User: The target is the thiamine biosynthesis protein ThiS from Streptomycetaceae, with this sequence: MSAPGTPGTPAGPVAPDAPAGPTVSVSVNGEARRIPAGLTLDRLVATLSRASAGVAAAVNETVVPRTQWSTTALGDGDRVEVLTAVQGG

The starting binder is a nanobody: EVQLVESGGGLVQAGGSLRLFCAASGFTVSDYAMAWLRQAPGKRREWVALIETGGTTFYAKSVKDRFTISRDNAKNTVSLQMNSLKPEDTAIYFCAKIDKDDPGRISSWGQGTQVTVSS

In silico complex, binder last:
């Protein structure tokens, strides 16, 4: 593994205006993450695992069907749970 | 009238096992997706396990391979076998019925059962 971070650069210079727009804080599997505002569920899931048919996802208290992942935008305070199918056959 | 009654919670030492039960009335558990959720002190409610009508089971990463959701159609119950328990599993555990509508919203849940895991 190469050295991914550069010591001595505490926050890297960031342009005064954010080119990707604002970010929000969500919880993913219990861990806080900063994501671009309006990131869709399919994009978030892709960062957590390869696009796999063995995954179910919930946002807050709602199970989101796979066909709706690309149209489900995430907002500040959302809780995302990625649930993994158990190998059964 | 739809009712869900959770039981089986209690105090258990880390590394131990516990089995939760959810008795359903007013509907047939095999006709709906069913879930277990939990809420730890100071945290929001989180999903633990899901069993779909066809029997496929899904688990949160934190409990995969330690917890098993199952369904007993003859008793009209759903259960959660919890093995290798850790203090971070301490929470109130809720059984939930998932609407058949799209998206699958929780339509009912019980009062919950407390699980406390001590070290």
């Amino acid at each position: 593994m190469s050295a991914p971070g550069t010591p001595g650069t505490p926050a890297g210079p960031v342009a005064p205006d954010a080119p990707a727009g604002p970010t929000v804080s969500v919880s993913v599997n219990g861990e806080a993450r900063r994501i671009p505002a309006g990131l869709t569920l399919d994009r978030l899931v892709a960062t957590l695992s390869r696009a796999s048919a063995g995954v179910a996802a919930a946002v807050n208290e709602t199970v989101v069907p796979r066909t709706q992942w690309s149209t489900t935008a995430l907002g500040d305070g959302d809780r995302v749970e990625v649930l993994t199918a158990v190998q059964g056959g | 009238e739809v009712q869900l009654v959770e039981s089986g919670g209690g105090l258990v030492q880390a590394g131990g096992s516990l089995r939760l039960f959810c008795a359903a009335s007013g509907f047939t558990v095999s006709d709906y997706a069913m879930a277990w959720l939990r809420q730890a002190p100071g945290k929001r409610r989180e999903w633990v396990a899901l069993i779909e009508t066809g029997g496929t089971t899904f688990y949160a990463k934190s409990v995969k391979d330690r917890f098993t959701i199952s369904r007993d159609n003859a008793k009209n119950t759903v259960s959660l076998q919890m093995n290798s328990l850790k203090p971070e599993d301490t929470a109130i555990y809720f059984c939930a019925k998932i609407d058949k509508d799209d998206p699958g919203r929780i339509s009912s849940w019980g009062q919950g059962t407390q699980v406390t895991v001590s070290s």

Which part of the target is in play?

Reply: The site comprises target strand residues V55, A56, A58, R79, E81, L83, T84 and A85, and loop residues G54, E61, T62, V63, P65 and V86. It mixes small and hydrophobic side chains with a few charges. Numbering runs sequentially along each chain, without an antibody scheme. All structures and effects here are computed predictions, untested by experiment.

User: Each candidate is built on the best design so far, the template. What does F58R+Y59R+G104K do to the starting nanobody?

Reply: It is predicted to impair binding. Two aromatic residues in CDR2 and a glycine in CDR3 all become positively charged. Neither this candidate nor the starting design can be placed reliably on the target, so contacts cannot explain the result.

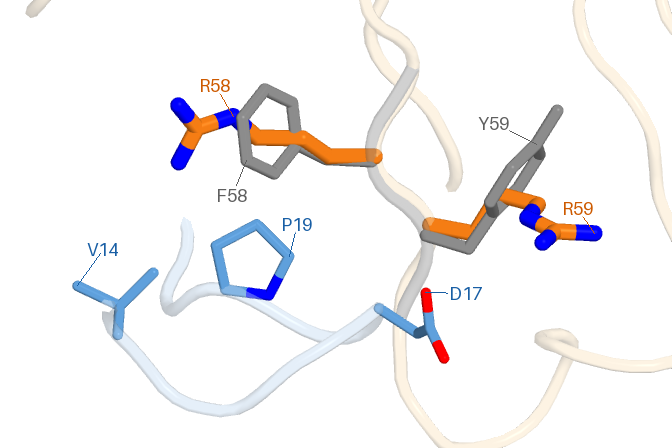
Binder replacements F58R+Y59R with target V14, D17 and P19, the old binder overlaid on the new pose; old side chains are gray, new ones orange and target residues blue. These views use one predicted model apiece and draw its polar contacts as dashes; the discussion ignores those that don't recur across predictions.

User: What about T57K?

Reply: T57K is predicted to be neutral and is not kept. A short polar side chain in CDR2 becomes long and positive, and the binder's placement remains uncertain.

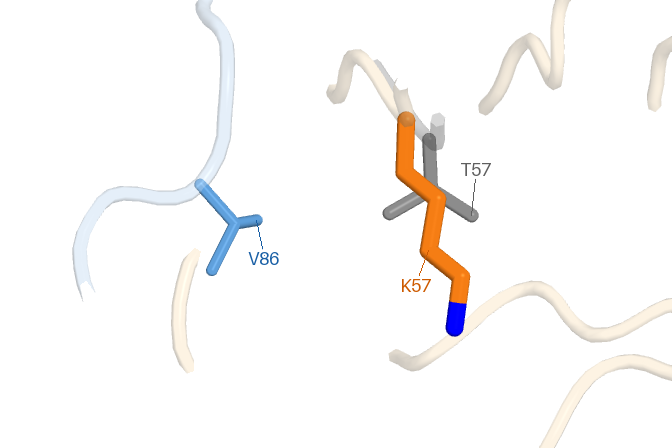
Binder replacement T57K with target V86.

User: How does a larger ring, F58W, fare?

Reply: This candidate is predicted to bind more weakly. Tryptophan keeps the CDR2 position aromatic but needs more room. Its shape may fit poorly, though there is no dependable pose to check that against.

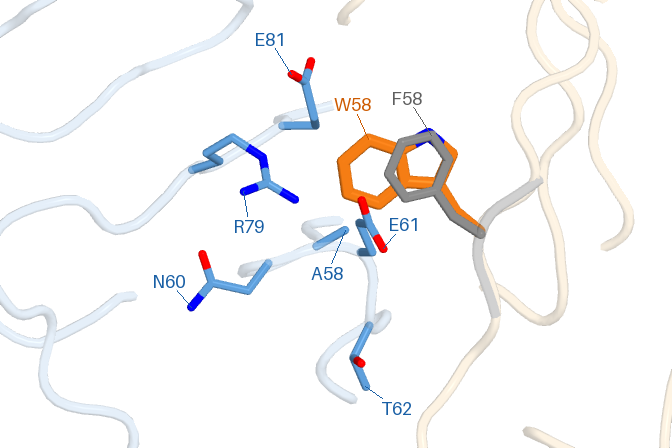
F58W with target A58, N60, E61, T62, R79 and E81, the old binder overlaid on the new pose.

User: And F58A+Y59T+G104T?

Reply: The combination is predicted to be deleterious. It removes neighboring rings from CDR2 and puts a branched residue in place of a flexible CDR3 glycine. The pose stays unresolved, and no single replacement can be blamed.

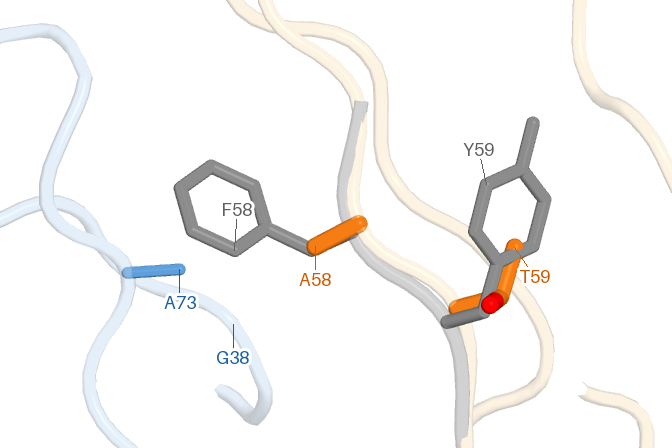
F58A+Y59T with target G38 and A73, the old binder overlaid on the new pose.

User: What does G104Y do alone?

Reply: It is predicted to be harmful. Glycine allows backbone shapes and close approaches that tyrosine does not, which might matter in CDR3. That is only an inference, since neither version docks convincingly.

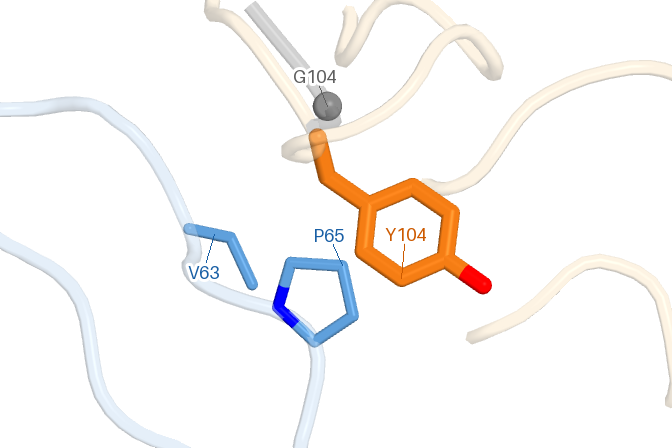
Binder replacement G104Y with target V63 and P65.

User: Suppose its neighbors change too, in D102T+P103W+G104Y?

Reply: That is also predicted to impair binding relative to the template. CDR3 loses a negative charge, a rigid proline and the glycine, and gains bulky rings. The added aromatic surface brings no well-defined pose.

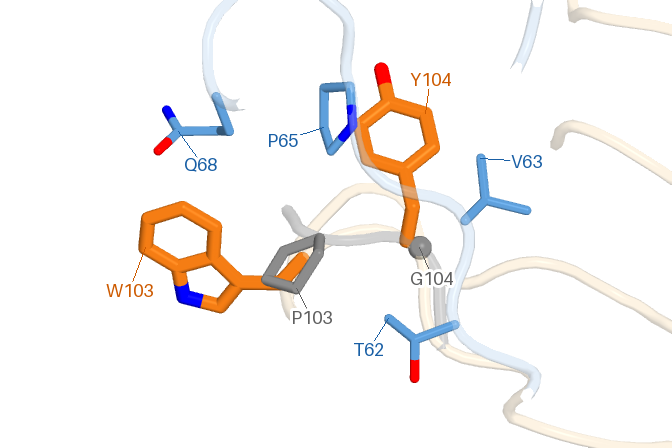
P103W+G104Y with target T62, V63, P65 and Q68.

User: What happens with F58Y?

Reply: F58Y is predicted to be harmless, with no gain to carry forward. Tyrosine keeps the phenyl ring and adds a hydroxyl, which may be why it is tolerated where tryptophan is not. How the binder sits is still unclear.

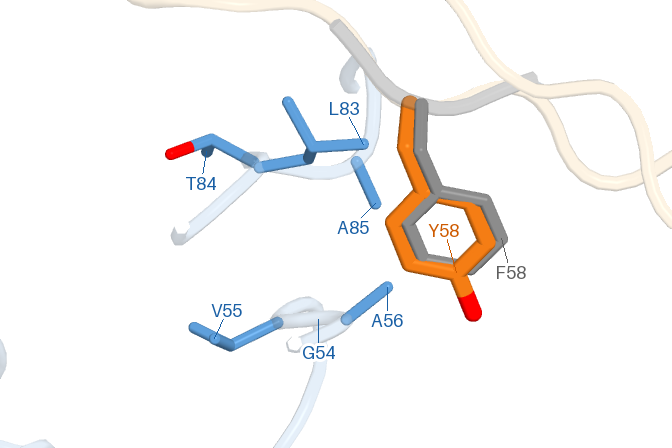
F58Y with target G54, V55, A56, L83, T84 and A85.

User: How about Y59F+D102T+I106L?

Reply: Binding is predicted to stay about the same, so the template is unchanged. CDR2 loses a hydroxyl, while CDR3 loses a charge and swaps one hydrophobic isomer for another. No reliable pose emerges, and the individual effects could be small or could cancel.

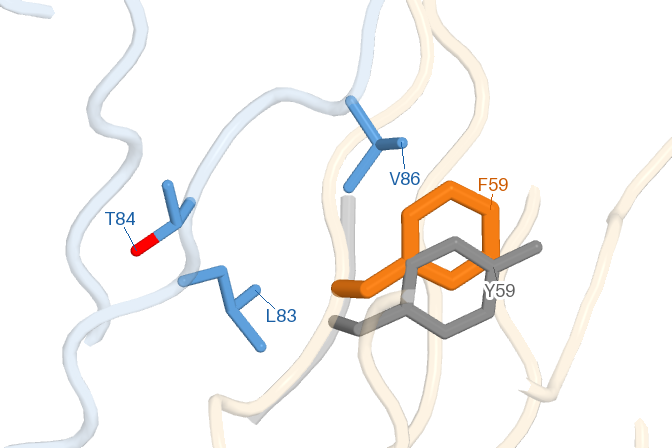
Binder replacement Y59F with target L83, T84 and V86.

User: And F58V?

Reply: With valine, the nanobody is predicted to bind more weakly. The pose is again uncertain, but the single replacements at binder position 58 suggest that hydrophobicity is not enough, and that a ring about the size of phenylalanine's is preferred.

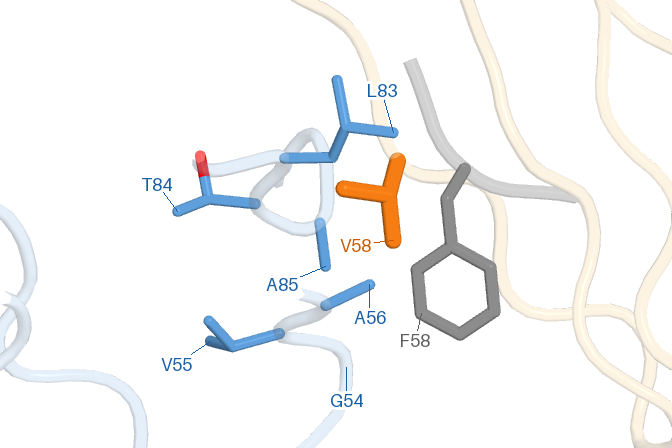
F58V with target G54, V55, A56, L83, T84 and A85.

User: What does A33D+T57I+D101V do?

Reply: It is predicted to improve binding greatly, and this candidate becomes the template. The binder now has a credible pose where it had none. In CDR2, I57 rests against target V86, and their backbones share a hydrogen bond. Isoleucine keeps threonine's branching but is fully nonpolar, a plausible match for valine.

Neither D33 in CDR1 nor V101 in CDR3 contacts the target consistently. They could still influence loop shape, so the credit belongs to the three replacements together.

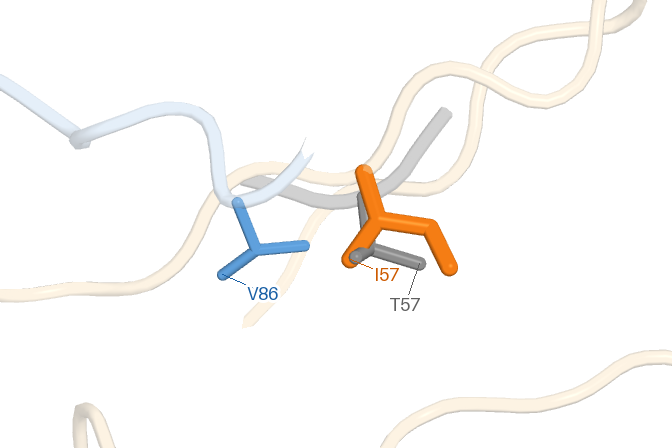
Binder replacement T57I with target V86.

User: On that template, what is the effect of K100R?

Reply: K100R is predicted to be deleterious. The CDR3 position keeps its positive charge, and neither lysine nor arginine holds a lasting contact with the target. The contacts leave this loss unexplained.

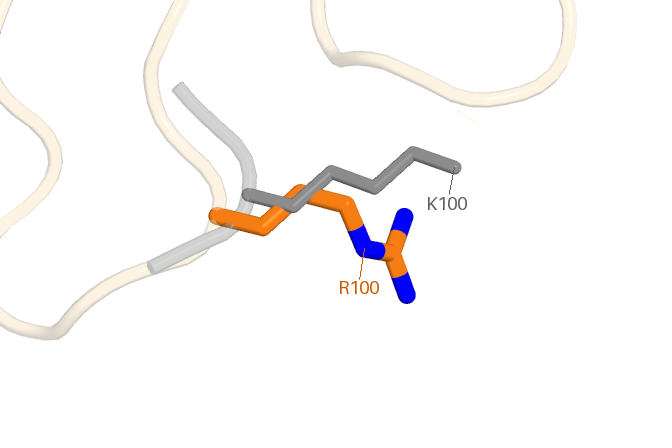
Binder replacement K100R, with no target residue near enough to draw.

User: What about R105Y?

Reply: It is predicted to be very harmful. Binder R105, in CDR3, only grazes target T62, yet with tyrosine the binder no longer has a reliable pose. So light a contact hardly accounts for so large a change.

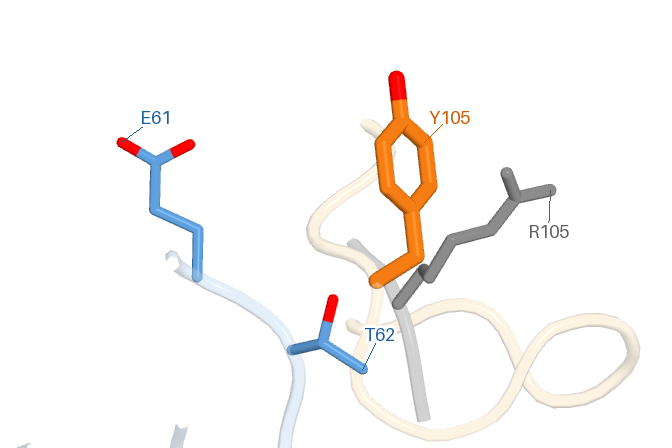
Binder replacement R105Y with target E61 and T62.

User: And an aliphatic residue there, R105L?

Reply: This candidate is predicted to bind far more weakly too. The pose, with its light touch on target T62, again becomes uncertain. Since both replacements remove a positive charge, arginine may complement the nearby acidic part of the target or help hold CDR3 in shape. The template keeps R105.

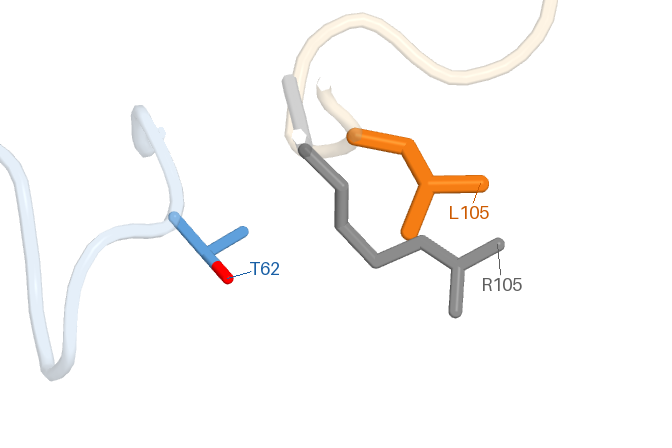
Binder replacement R105L with target T62.

User: How does I57K fare?

Reply: I57K is predicted to impair binding severely. Lysine retains the backbone hydrogen bond with target V86, but lies against target G89 instead of packing with that valine. Elsewhere, binder F58 gains contact with target G54, while binder W47 loses its backbone hydrogen bond to target E81.

The hydrophobic fit with V86 probably matters, and losing it may shift the wider interface. Lysine's neutral result in the starting design fits this reading, as there is no isoleucine contact to lose there.

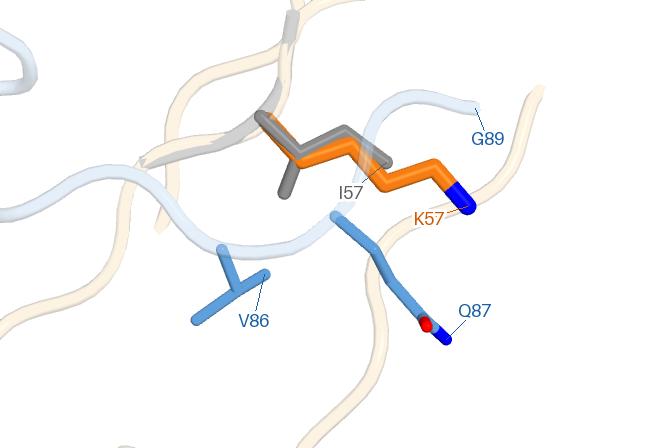
Binder replacement I57K with target V86, Q87 and G89.

User: What does I98L do?

Reply: It is predicted to be beneficial and is carried into the template. In CDR3, I98 has no persistent target contact, whereas L98 just reaches target V63. Leucine branches farther from the backbone, which may help it meet that hydrophobic side chain, though such a faint contact is only a tentative explanation.

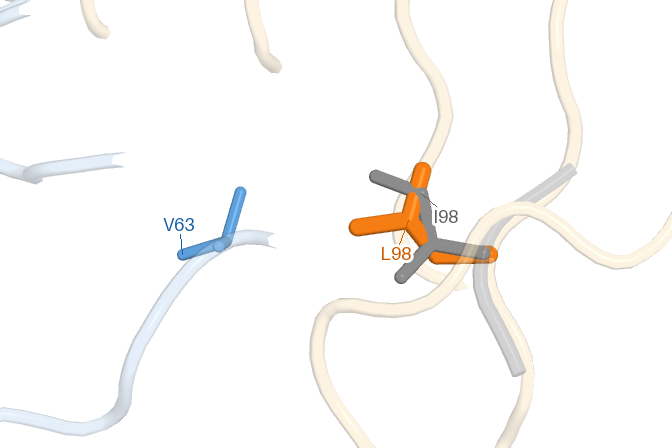
Binder replacement I98L with target V63.

User: What happens with L50V+I57F+F58V?

Reply: The set is predicted to be strongly deleterious. In the template's CDR2, L50 brushes target A56 and L83, I57 engages target V86, and F58 nestles against target V55, A56, L83, T84 and A85. After the replacements, no dependable pose remains. Losing the F58 ring probably contributes, given the earlier result for F58V, but a shorter residue at 50 and a bulkier one at 57 may also cost something.

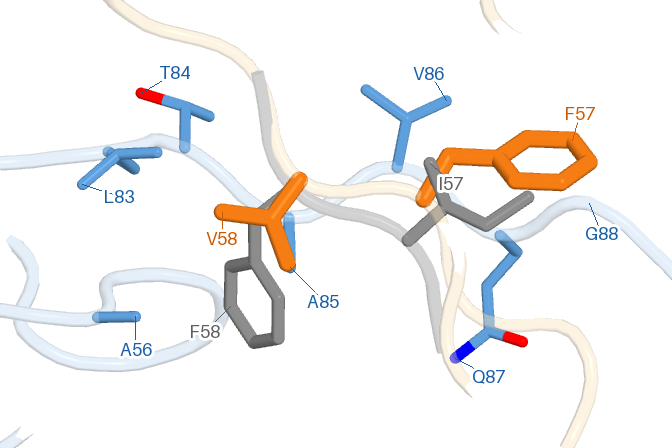
I57F+F58V with target A56, L83, T84, A85, V86, Q87 and G88.

User: And I57K+L98I+P103N?

Reply: This candidate is predicted to bind much more weakly. Binder K57 only skims target T84, A85 and V86, without isoleucine's packing or backbone hydrogen bond, and binder W47 again loses its bond to target E81. Binder P103 lightly touches target V63 and P65, whereas N103 lightly touches target T62, V63 and Q68.

Here I98 grazes target V63 just as L98 does, so that contact alone does not explain leucine's advantage. Earlier single replacements make I57K the main suspect, with L98I possibly adding to the loss. The effect of P103N cannot be separated out.

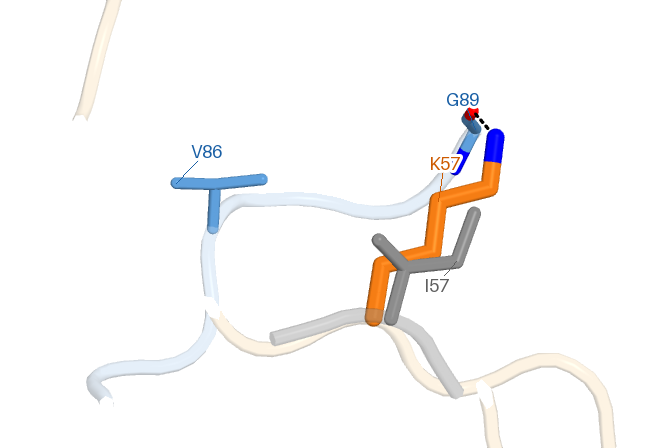
Binder replacement I57K with target V86 and G89.

User: Which design comes out best overall?

Reply: The one carrying A33D+T57I+I98L+D101V. It is predicted to bind far more tightly than the starting nanobody, with moderate confidence in the modelled interface.

Its sequence is: EVQLVESGGGLVQAGGSLRLFCAASGFTVSDYDMAWLRQAPGKRREWVALIETGGTIFYAKSVKDRFTISRDNAKNTVSLQMNSLKPEDTAIYFCAKLDKVDPGRISSWGQGTQVTVSS

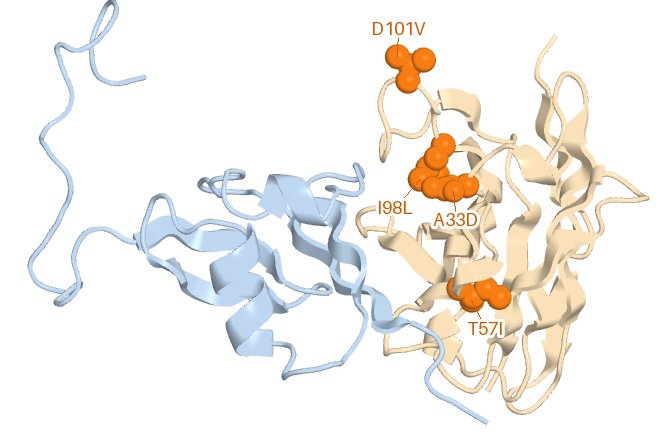
The whole final complex, with the target pale blue, the binder pale orange and side chains that differ from the start as orange spheres.

User: What does this target want from a binder?

Reply: The predictions favor hydrophobic packing combined with backbone pairing. In CDR2, binder I57 and Y59 form backbone hydrogen bonds with target V86 and T84, respectively, and both pack against V86. A branched nonpolar residue appears to suit position 57. Position 58 favors phenylalanine over the patch around target A56 and L83, with tyrosine tolerated in the starting design.

In CDR3, binder G104 pairs its backbone with target V63, and every candidate replacing that glycine fares worse. The predictions also favor leucine at 98, lysine at 100 and especially arginine at 105, despite their scant direct contact. D33 and V101 are best kept alongside I57, since their contributions are not separated.

The framework carries much of the rest. Binder W47 spreads its large ring over target A58, E61, V63, E81 and L83 and makes a backbone hydrogen bond to E81. Binder R45 forms a salt bridge with target E61 and a backbone hydrogen bond to target R79, while binder W109 lies against E61. Binder R44 and E46 sit near like charges, target R79 and E81 respectively, but no candidate tests whether changing them helps.

The predictions argue against lysine in place of I57, valine or tryptophan at 58, bulk at 104, and tyrosine or leucine in place of R105.